Shaping a nanobody against a Williamsia cupin

The target is a quercetin dioxygenase-like cupin family protein from Williamsia, and the sequence used here may be one domain of it. The site spans strands and loops near the start of the chain, together with a loop near its far end.

Target sequence: MHIVRSSIDTAKGPKDWFTGDVYIDAVAAAPAPSRVSANLVHFMPGARTHWHRHALSQSVFVTEGVGLCQRRGGPVEVIRPGDRVLFEANEEHWHGAAPTRLMVHLAINEADDDNAAVEWLSPVTDDEYNQA

Starting nanobody (VHH) sequence: QVQLQESGGGSVQAGGSLKLSCAASGRTYSINAMGWFRQAPGQDREFVATIRINGGTKYADSVKGRFTISRDNAKNTGYLQMNSLKPEDTAVYYCAASIIDGGSSEGFYQYWGQGTQVTVSS

Predicted starting complex, target first:
Amino acid sequence: MHIVRSSIDTAKGPKDWFTGDVYIDAVAAAPAPSRVSANLVHFMPGARTHWHRHALSQSVFVTEGVGLCQRRGGPVEVIRPGDRVLFEANEEHWHGAAPTRLMVHLAINEADDDNAAVEWLSPVTDDEYNQA
Amino acid sequence: QVQLQESGGGSVQAGGSLKLSCAASGRTYSINAMGWFRQAPGQDREFVATIRINGGTKYADSVKGRFTISRDNAKNTGYLQMNSLKPEDTAVYYCAASIIDGGSSEGFYQYWGQGTQVTVSS
């Protein structure tokens, strides 16, 4: 048993993954054979992921604020605290905060047999984002 | 809160081998990934390799098959085994640590070492 007291450092989300200001607290990462990772992701208003996909699924549980998400070819959907979103394997998608509200969610990812979890794609443009 | 110190650099003839070490100190239990980057004179710093706490690895295409990244979690130390070295591998090699995840971009890493010189003579 190892207790990690409150996250000792918060990471700023890199611009390769995010548009706008995003802050990440690590929740879980374990050595092999575990492949699960989890992060608490804080999106400032208007901030969002780039388009991305997972080799396996990603689960997102909204804890605070108002979020947006979209699968490639689908509509932009609003997500609120208590909502859970399952992004399916290889499904291109994005998620982030609404224009005037922050959003916080727990993200749970599983790495595949090559220990890869995420393929990051292009940024979500303002035109794509504002179609909500 | 994490300090990194590289060692094991030096000079070697082309075709030779070197092993770099990166000793981590401080809040080392927060390290989810360790990576290596390099910078040759007059060039931008480029990604070499990364290893996640779960053992997952990624390599730059230019070093794949020649370099092997590893880590010893008990010693809080990462390693880069460099085989079949070429003159174009000459650079300052930097160790980096991430508290969230490892990737090929510098932006994934919050902590950096001071660098160690590797020189490969033809």
């Amino acid at each position: 048993m190892h207790i990690v007291r409150s996250s000792i450092d918060t990471a700023k989300g890199p611009k390769d993954w995010f548009t706008g200001d995003v802050y990440i607290d690590a929740v879980a990462a374990a050595p092999a054979p575990s492949r699960v990772s989890a992060n608490l992701v804080h999106f400032m208003p208007g901030a969002r992921t780039h388009w991305h996909r997972h080799a396996l699924s990603q689960s997102v549980f909204v804890t605070e604020g108002v979020g947006l998400c979209q699968r490639r070819g689908g509509p932009v959907e609003v997500i609120r605290p208590g909502d859970r979103v399952l992004f399916e394997a290889n499904e291109e998608h994005w998620h982030g905060a609404a224009p005037t509200r922050l959003m916080v969610h727990l993200a749970i990812n599983e790495a595949d047999d090559d220990n890869a979890a995420v393929e990051w794609l292009s940024p979500v443009t303002d035109d794509e984002y504002n179609q909500a | 809160q994490v300090q990194l110190q590289e060692s094991g650099g030096g000079s070697v003839q082309a075709g030779g081998s070197l092993k770099l070490s990166c000793a981590a100190s401080g809040r080392t239990y927060s390290i989810n990934a360790m990576g290596w980057f390099r910078q040759a004179p007059g060039q931008d710093r480029e990604f070499v390799a990364t290893i996640r706490i779960n053992g997952g690895t990624k390599y730059a295409d230019s070093v794949k098959g020649r370099f092997t990244i590893s880590r010893d979690n008990a010693k809080n130390t990462g390693y880069l085994q460099m085989n079949s070295l070429k003159p174009e591998d000459t650079a300052v090699y930097y160790c980096a640590a991430s508290i969230i995840d490892g990737g090929s971009s510098e932006g994934f890493y919050q902590y950096w070492g001071q660098g160690t010189q590797v020189t490969v003579s033809s």

Residues are numbered sequentially along each chain, without an antibody numbering scheme. At the outset, the binder's N32 in CDR1 and I53 in CDR2 meet the target loop running from A29 to P31. CDR3, the third binding loop, covers the target's D9, T10, A11, P14, D16, W17 and I24.

All structures and outcomes here are predictions from a structural model, plausible but never checked by experiment. Each step makes one or two mutations in the parent sequence, meaning the best design so far, and is compared with it.

1. What does G56R do in the binder's CDR2? It underperforms the parent sequence in silico and is dropped. G56 only grazes the target's N115, and with arginine there the binder has no reliably predicted position on the target. Glycine may suit this spot because it takes little room and allows unusual backbone angles, but there are no new contacts to check that idea against.

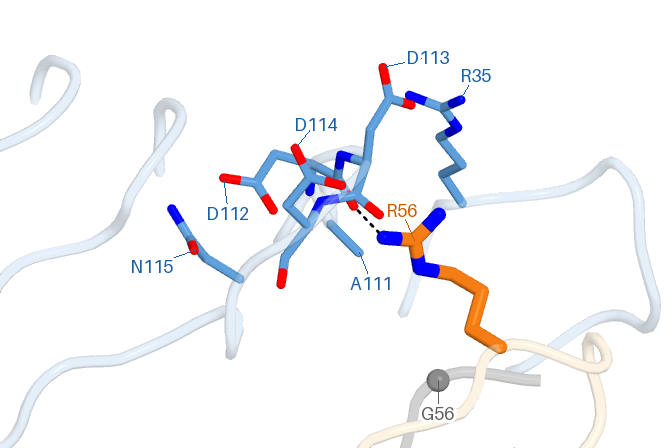
G56R near the target's R35 and A111 to N115, with the old residue in gray, the new side chain in orange and target residues in blue. Each close-up shows one of several predicted models, with close polar atoms joined by dashes; the text follows the consensus of the predictions, so the two can differ.

2. What about G56K together with D101F in CDR3? The pair underperforms by a wide margin in silico, so the starting design stays. In the parent sequence, G56 lies at the edge of the target's N115 and D101 rests against its W17. Phenylalanine might seem a natural partner for tryptophan, but the mutant complex is too uncertain to show whether they meet, and the loss cannot be divided between the mutations.

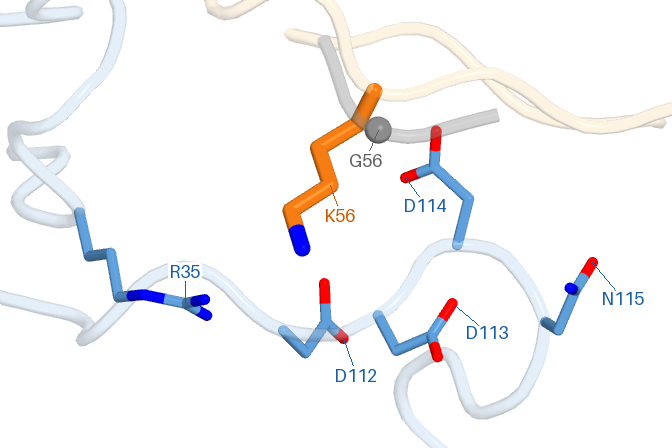
G56K beside the target's R35 and D112 to N115.

3. How does the binder fare with F108H in CDR3? It outperforms the parent sequence in silico, and H108 is carried forward. Phenylalanine sits against the target's P14, D16 and W17. Histidine keeps that packing and adds a hydrogen bond to D16. Nearby, the binder's I100 picks up contact with P14, while its S105 gives up a hydrogen bond to D16. A ring that can also donate a hydrogen bond probably suits this partly greasy, partly acidic patch.

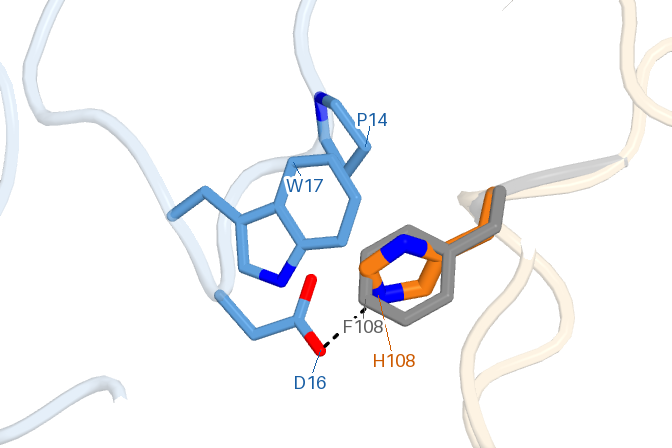
F108H among the target's P14, D16 and W17.

4. What follows from T28N in CDR1? The mutant outperforms in silico and becomes the parent sequence. Neither threonine nor asparagine holds a lasting contact with the target at this stage. Elsewhere, the binder's N32 recovers the contact with the target's A29 seen in the starting design, and its I100 lets go of the target's P14. These small shifts do not clearly explain the gain.

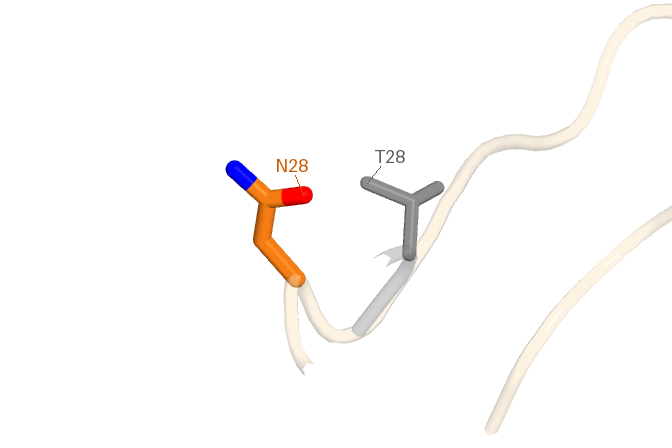
T28N, with the old binder laid onto the new pose and no target residue close enough to draw.

5. What happens when N54D in CDR2 is combined with the reversal H108F? In silico, the combination badly underperforms, and both N54 and H108 stay. The binder's N54 lies against the target's N115 and makes a backbone hydrogen bond to it. H108 covers the target's P14, D16 and W17, here hydrogen bonding to both D16 and W17. The mutant yields no trustworthy arrangement. Step 3 suggests that losing histidine accounts for some of the cost, and a new negative charge near the target's acidic D112 to D114 may add to it.

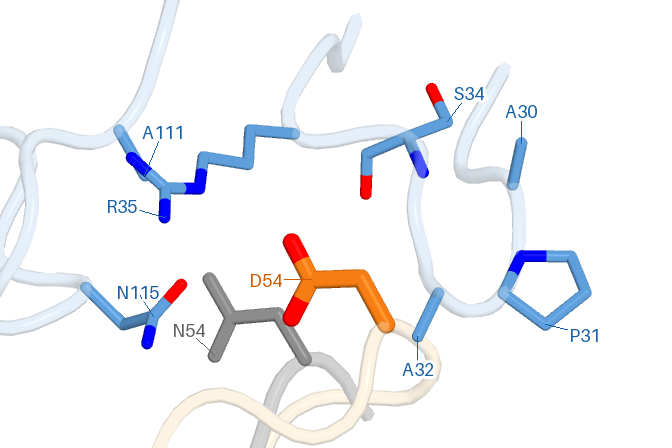
N54D with the target's A30, P31, A32, S34, R35, A111 and N115.

6. How do G56E in CDR2 and Y111M in CDR3 work together? They greatly underperform the parent sequence in silico and are discarded. Before the change, the binder's G56 brushes the target's N115, and its Y111 hydrogen bonds to the target's D9. Afterward, the complex cannot be placed with confidence. Methionine lacks tyrosine's hydroxyl, and glutamate brings bulk and charge where there was no side chain, so either could be responsible.

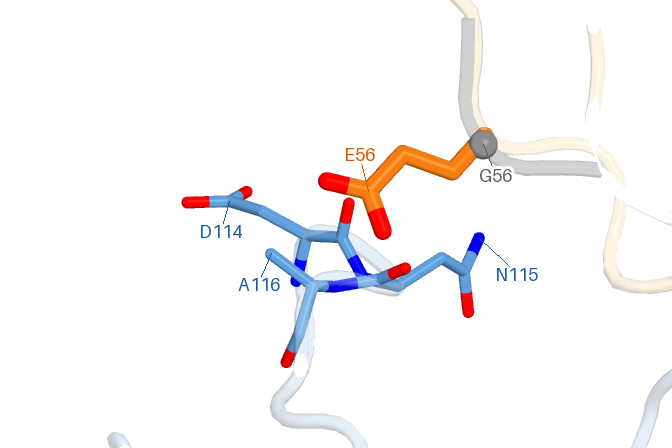
G56E laid onto the earlier design's pose, near the target's D114, N115 and A116.

7. What is the effect of Q110Y in CDR3? This mutation underperforms severely in silico, so glutamine stays. Q110 leans on the target's small A11, whereas the tyrosine variant has no dependable docking geometry. A rigid aromatic ring may be too large for a space that a slim, flexible glutamine can occupy.

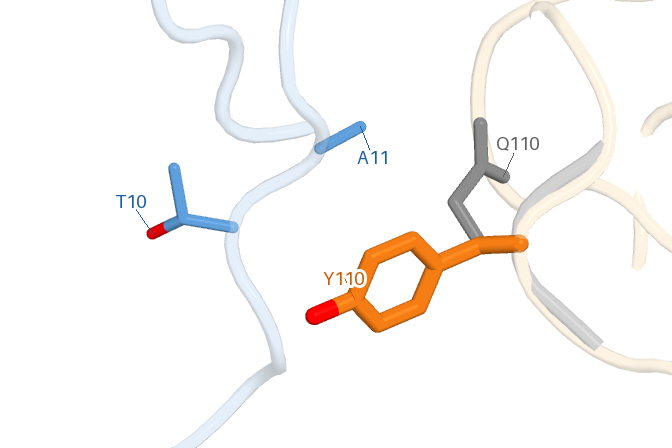
Q110Y laid onto the earlier design's pose, beside the target's T10 and A11.

8. What comes of adding charges with N32E in CDR1 and S105K in CDR3? The design underperforms in silico, and neither mutation is kept. Where serine hardly reaches the target's D16, K105 forms a salt bridge with it, but the binder's H108 stops packing against that aspartate. Meanwhile, E32 only skims the target's A29, where N32 sits snugly. The salt bridge apparently fails to make up for the lost packing, though neither mutation is tested alone.

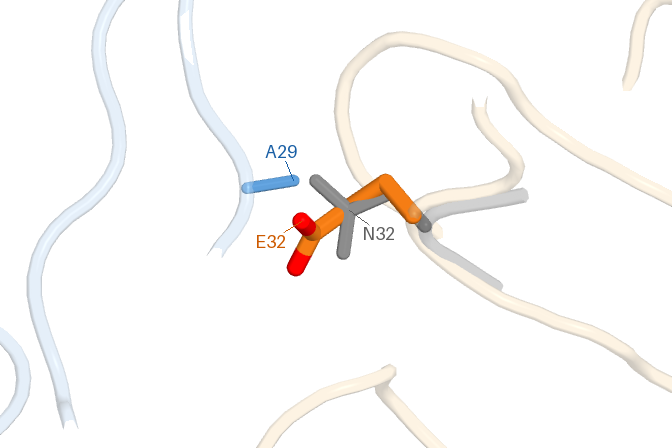
N32E next to the target's A29.

9. Does removing a hydroxyl with Y29F change anything? The mutant performs about level with the parent sequence in silico, and Y29 is retained. This CDR1 tyrosine lies against the target's V4 and I8 and hydrogen bonds to its D9. Phenylalanine keeps no stable contact, but the binder's neighboring N28 now settles against the target's R5, hydrogen bonding to that residue's backbone and to S7. The new contacts may roughly offset the old ones.

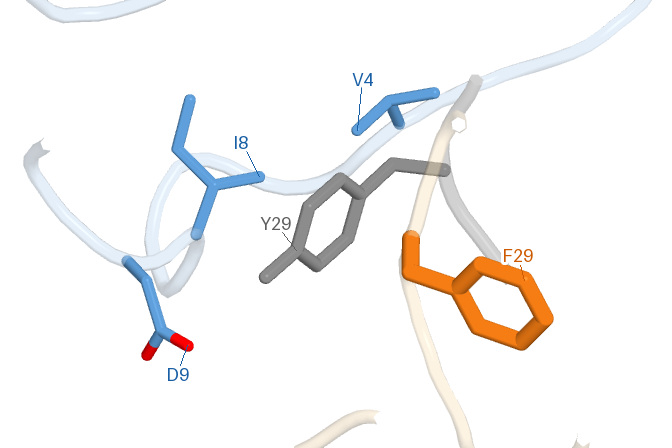
Y29F with the target's V4, I8 and D9.

10. How does Y111T, with its hydroxyl on a shorter side chain, compare? It underperforms in silico, leaving tyrosine in place. The hydrogen bond to the target's D9 disappears, probably because threonine cannot reach that far. The binder also loses packing between its N32 and the target's A29, its I99 and D9, and its H108 and D16, although its S105 regains a hydrogen bond to D16. Tyrosine may therefore help to seat the wider interface.

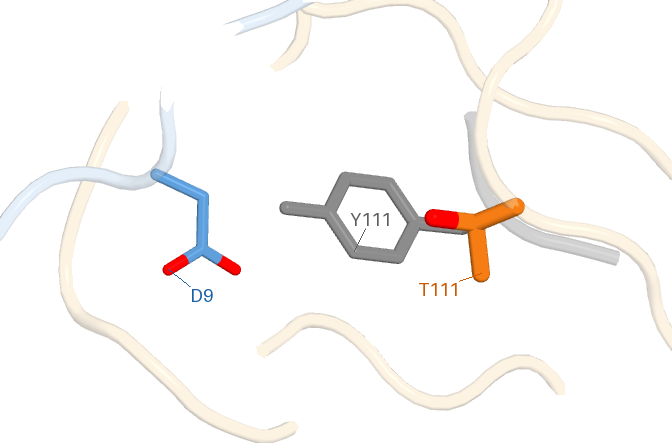
Y111T and the target's D9.

11. What if G56S is paired with Y111K? The result underperforms heavily in silico and is set aside. Like glycine, S56 makes only glancing contact with the target's N115. K111 replaces tyrosine's hydrogen bond with a salt bridge to the target's D9, while the binder's I99 loses its packing on that residue. Serine may share the blame, but together with steps 6 and 10, this suggests that tyrosine's ring and hydroxyl are hard to replace, even with a complementary charge.

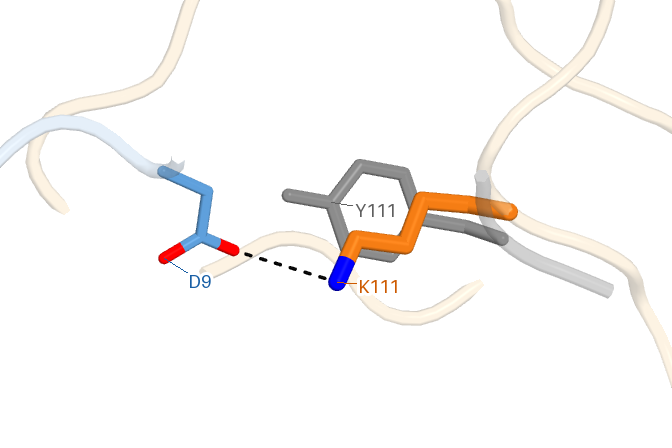
Y111K beside the target's D9.

12. What does the larger side chain of I53W do in CDR2? In silico it falls far short, underperforming a parent sequence that keeps its isoleucine. I53 nestles against the target's A29, A30 and P31. Tryptophan touches the same residues and extends to S37, and the binder's I100 gains contact with the target's W17. The contacts alone do not explain the loss, though the bulky ring may fit this alanine and proline surface awkwardly.

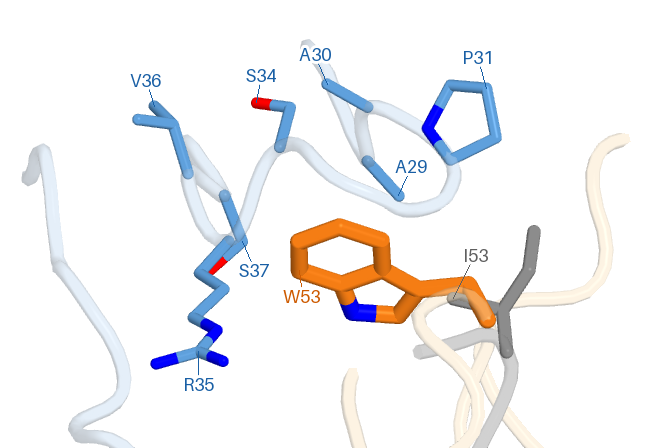
I53W with the target's A29 to P31 and S34 to S37.

13. How does CDR2 respond to G55L? The mutant strongly underperforms in silico, and glycine stays. G55 lightly touches the target's N115, whereas leucine finds no steady partner and the binder shifts position. Its R52 now packs against N115, and its N54 meets the target's P31 and hydrogen bonds to the backbone of S34. In exchange, the binder's N32 and I53 both lose the target's A29, and I53 also loses A30. Glycine may permit the loop shape that keeps those residues seated.

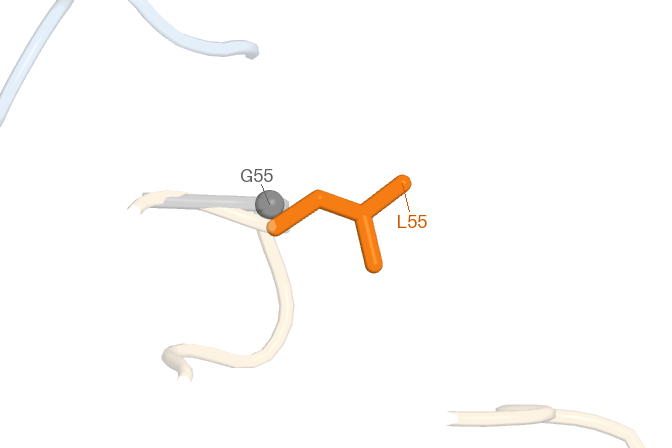
G55L, with the old binder laid onto the new pose and no target residue near enough to show.

14. Where do I99N and G107S, both in CDR3, take the design? Together they outperform in silico, and both enter the parent sequence. I99 packs against the target's D9 and A11, while N99 instead hydrogen bonds to the backbone of D9. G107 grazes the target's P14, and S107 grazes both P14 and D16. The binder's N28 also gains packing on the target's R5, with hydrogen bonds to its backbone and to S7. An amide plausibly suits exposed backbone better than a hydrocarbon does, but neither mutation can be credited alone.

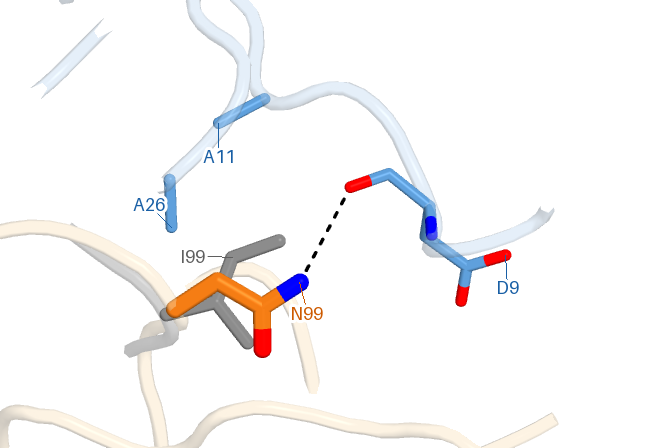
I99N near the target's D9, A11 and A26.

15. What happens when N32L puts a hydrophobic side chain in CDR1? It underperforms by a large margin in silico and is not kept. Leucine rests on the target's A29, as asparagine does. However, the binder's N28 loses its packing and backbone hydrogen bond with the target's R5, and its I53 loses the target's A30, while its S105 gains a hydrogen bond to D16. Since the glutamate variant in step 8 also loses ground, asparagine may help to position the surrounding loops.

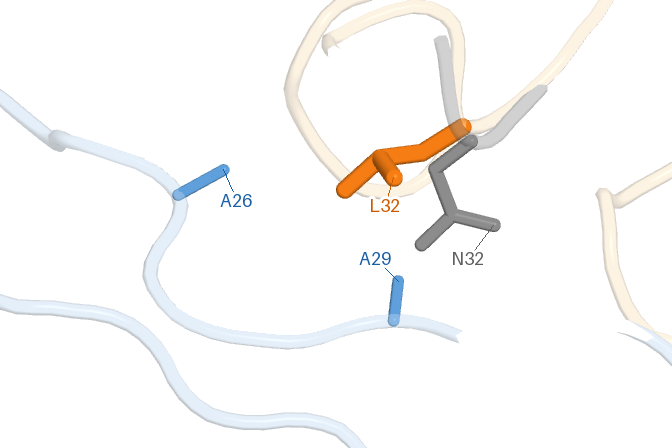
N32L beside the target's A26 and A29.

16. What do R52L in CDR2 and E106P in CDR3 bring? They roughly match the parent sequence in silico, so it stays unchanged. R52 hydrogen bonds to the backbone of the target's N115, and leucine gives that up without finding another partner. Neither glutamate nor proline at binder position 106 engages the target consistently. The arginine's bond may be dispensable, or the mutations may offset each other.

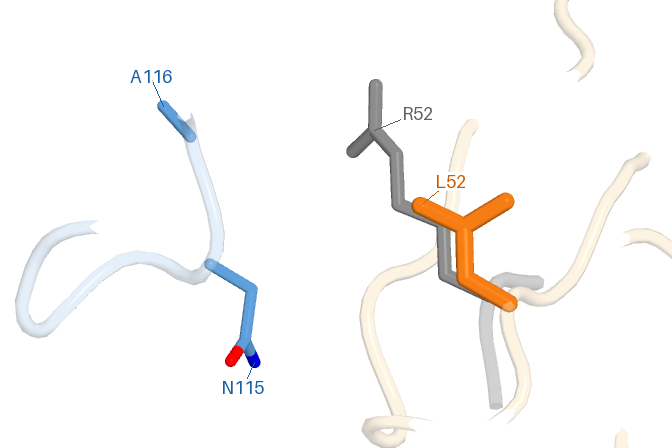
R52L with the target's N115 and A116.

The best design overall comes from step 14 and carries T28N, I99N, G107S and F108H. It far outperforms the starting design in silico, and its interface is predicted with confidence.

Final sequence: QVQLQESGGGSVQAGGSLKLSCAASGRNYSINAMGWFRQAPGQDREFVATIRINGGTKYADSVKGRFTISRDNAKNTGYLQMNSLKPEDTAVYYCAASNIDGGSSESHYQYWGQGTQVTVSS

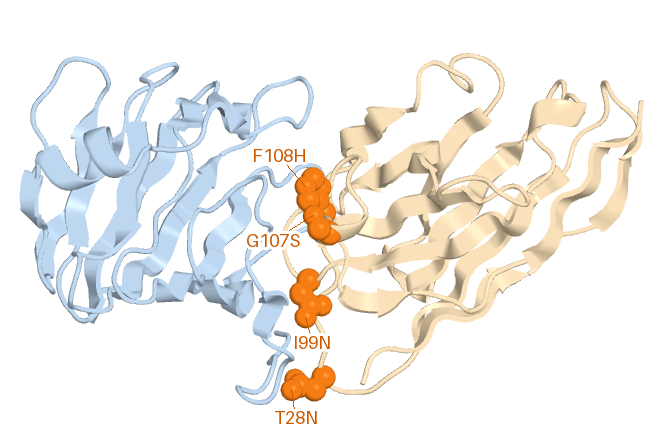
The whole final complex, with the target in pale blue, the binder in pale orange and the side chains that differ from the start as orange spheres.

What does this target want from a binder? The predictions favor compact packing combined with well-placed hydrogen bonds. In CDR3, that means histidine at 108 against the target's P14, D16 and W17, and tyrosine at 111 reaching its D9. The binder's I100 covers the target's A11 and I24, and a slim Q110 also rests on A11. Asparagine at 99, favored in combination with S107, bonds to the backbone of D9.

In CDR1 and CDR2, the predictions favor small amides around a modest hydrophobic contact. The binder's N28 meets the target's R5 and S7, its N32 meets A29, and its N54 meets N115, while its I53 covers the loop from A29 to P31.

The predictions argue against replacing the binder's glycines at 55 and 56, placing large aromatics at 53 or 110, or giving up N32 or Y111. Added contacts are no guarantee of stronger predicted binding: the variants with lysine salt bridges to the target's D9 or D16, each carrying a second mutation, lose existing packing and underperform in silico.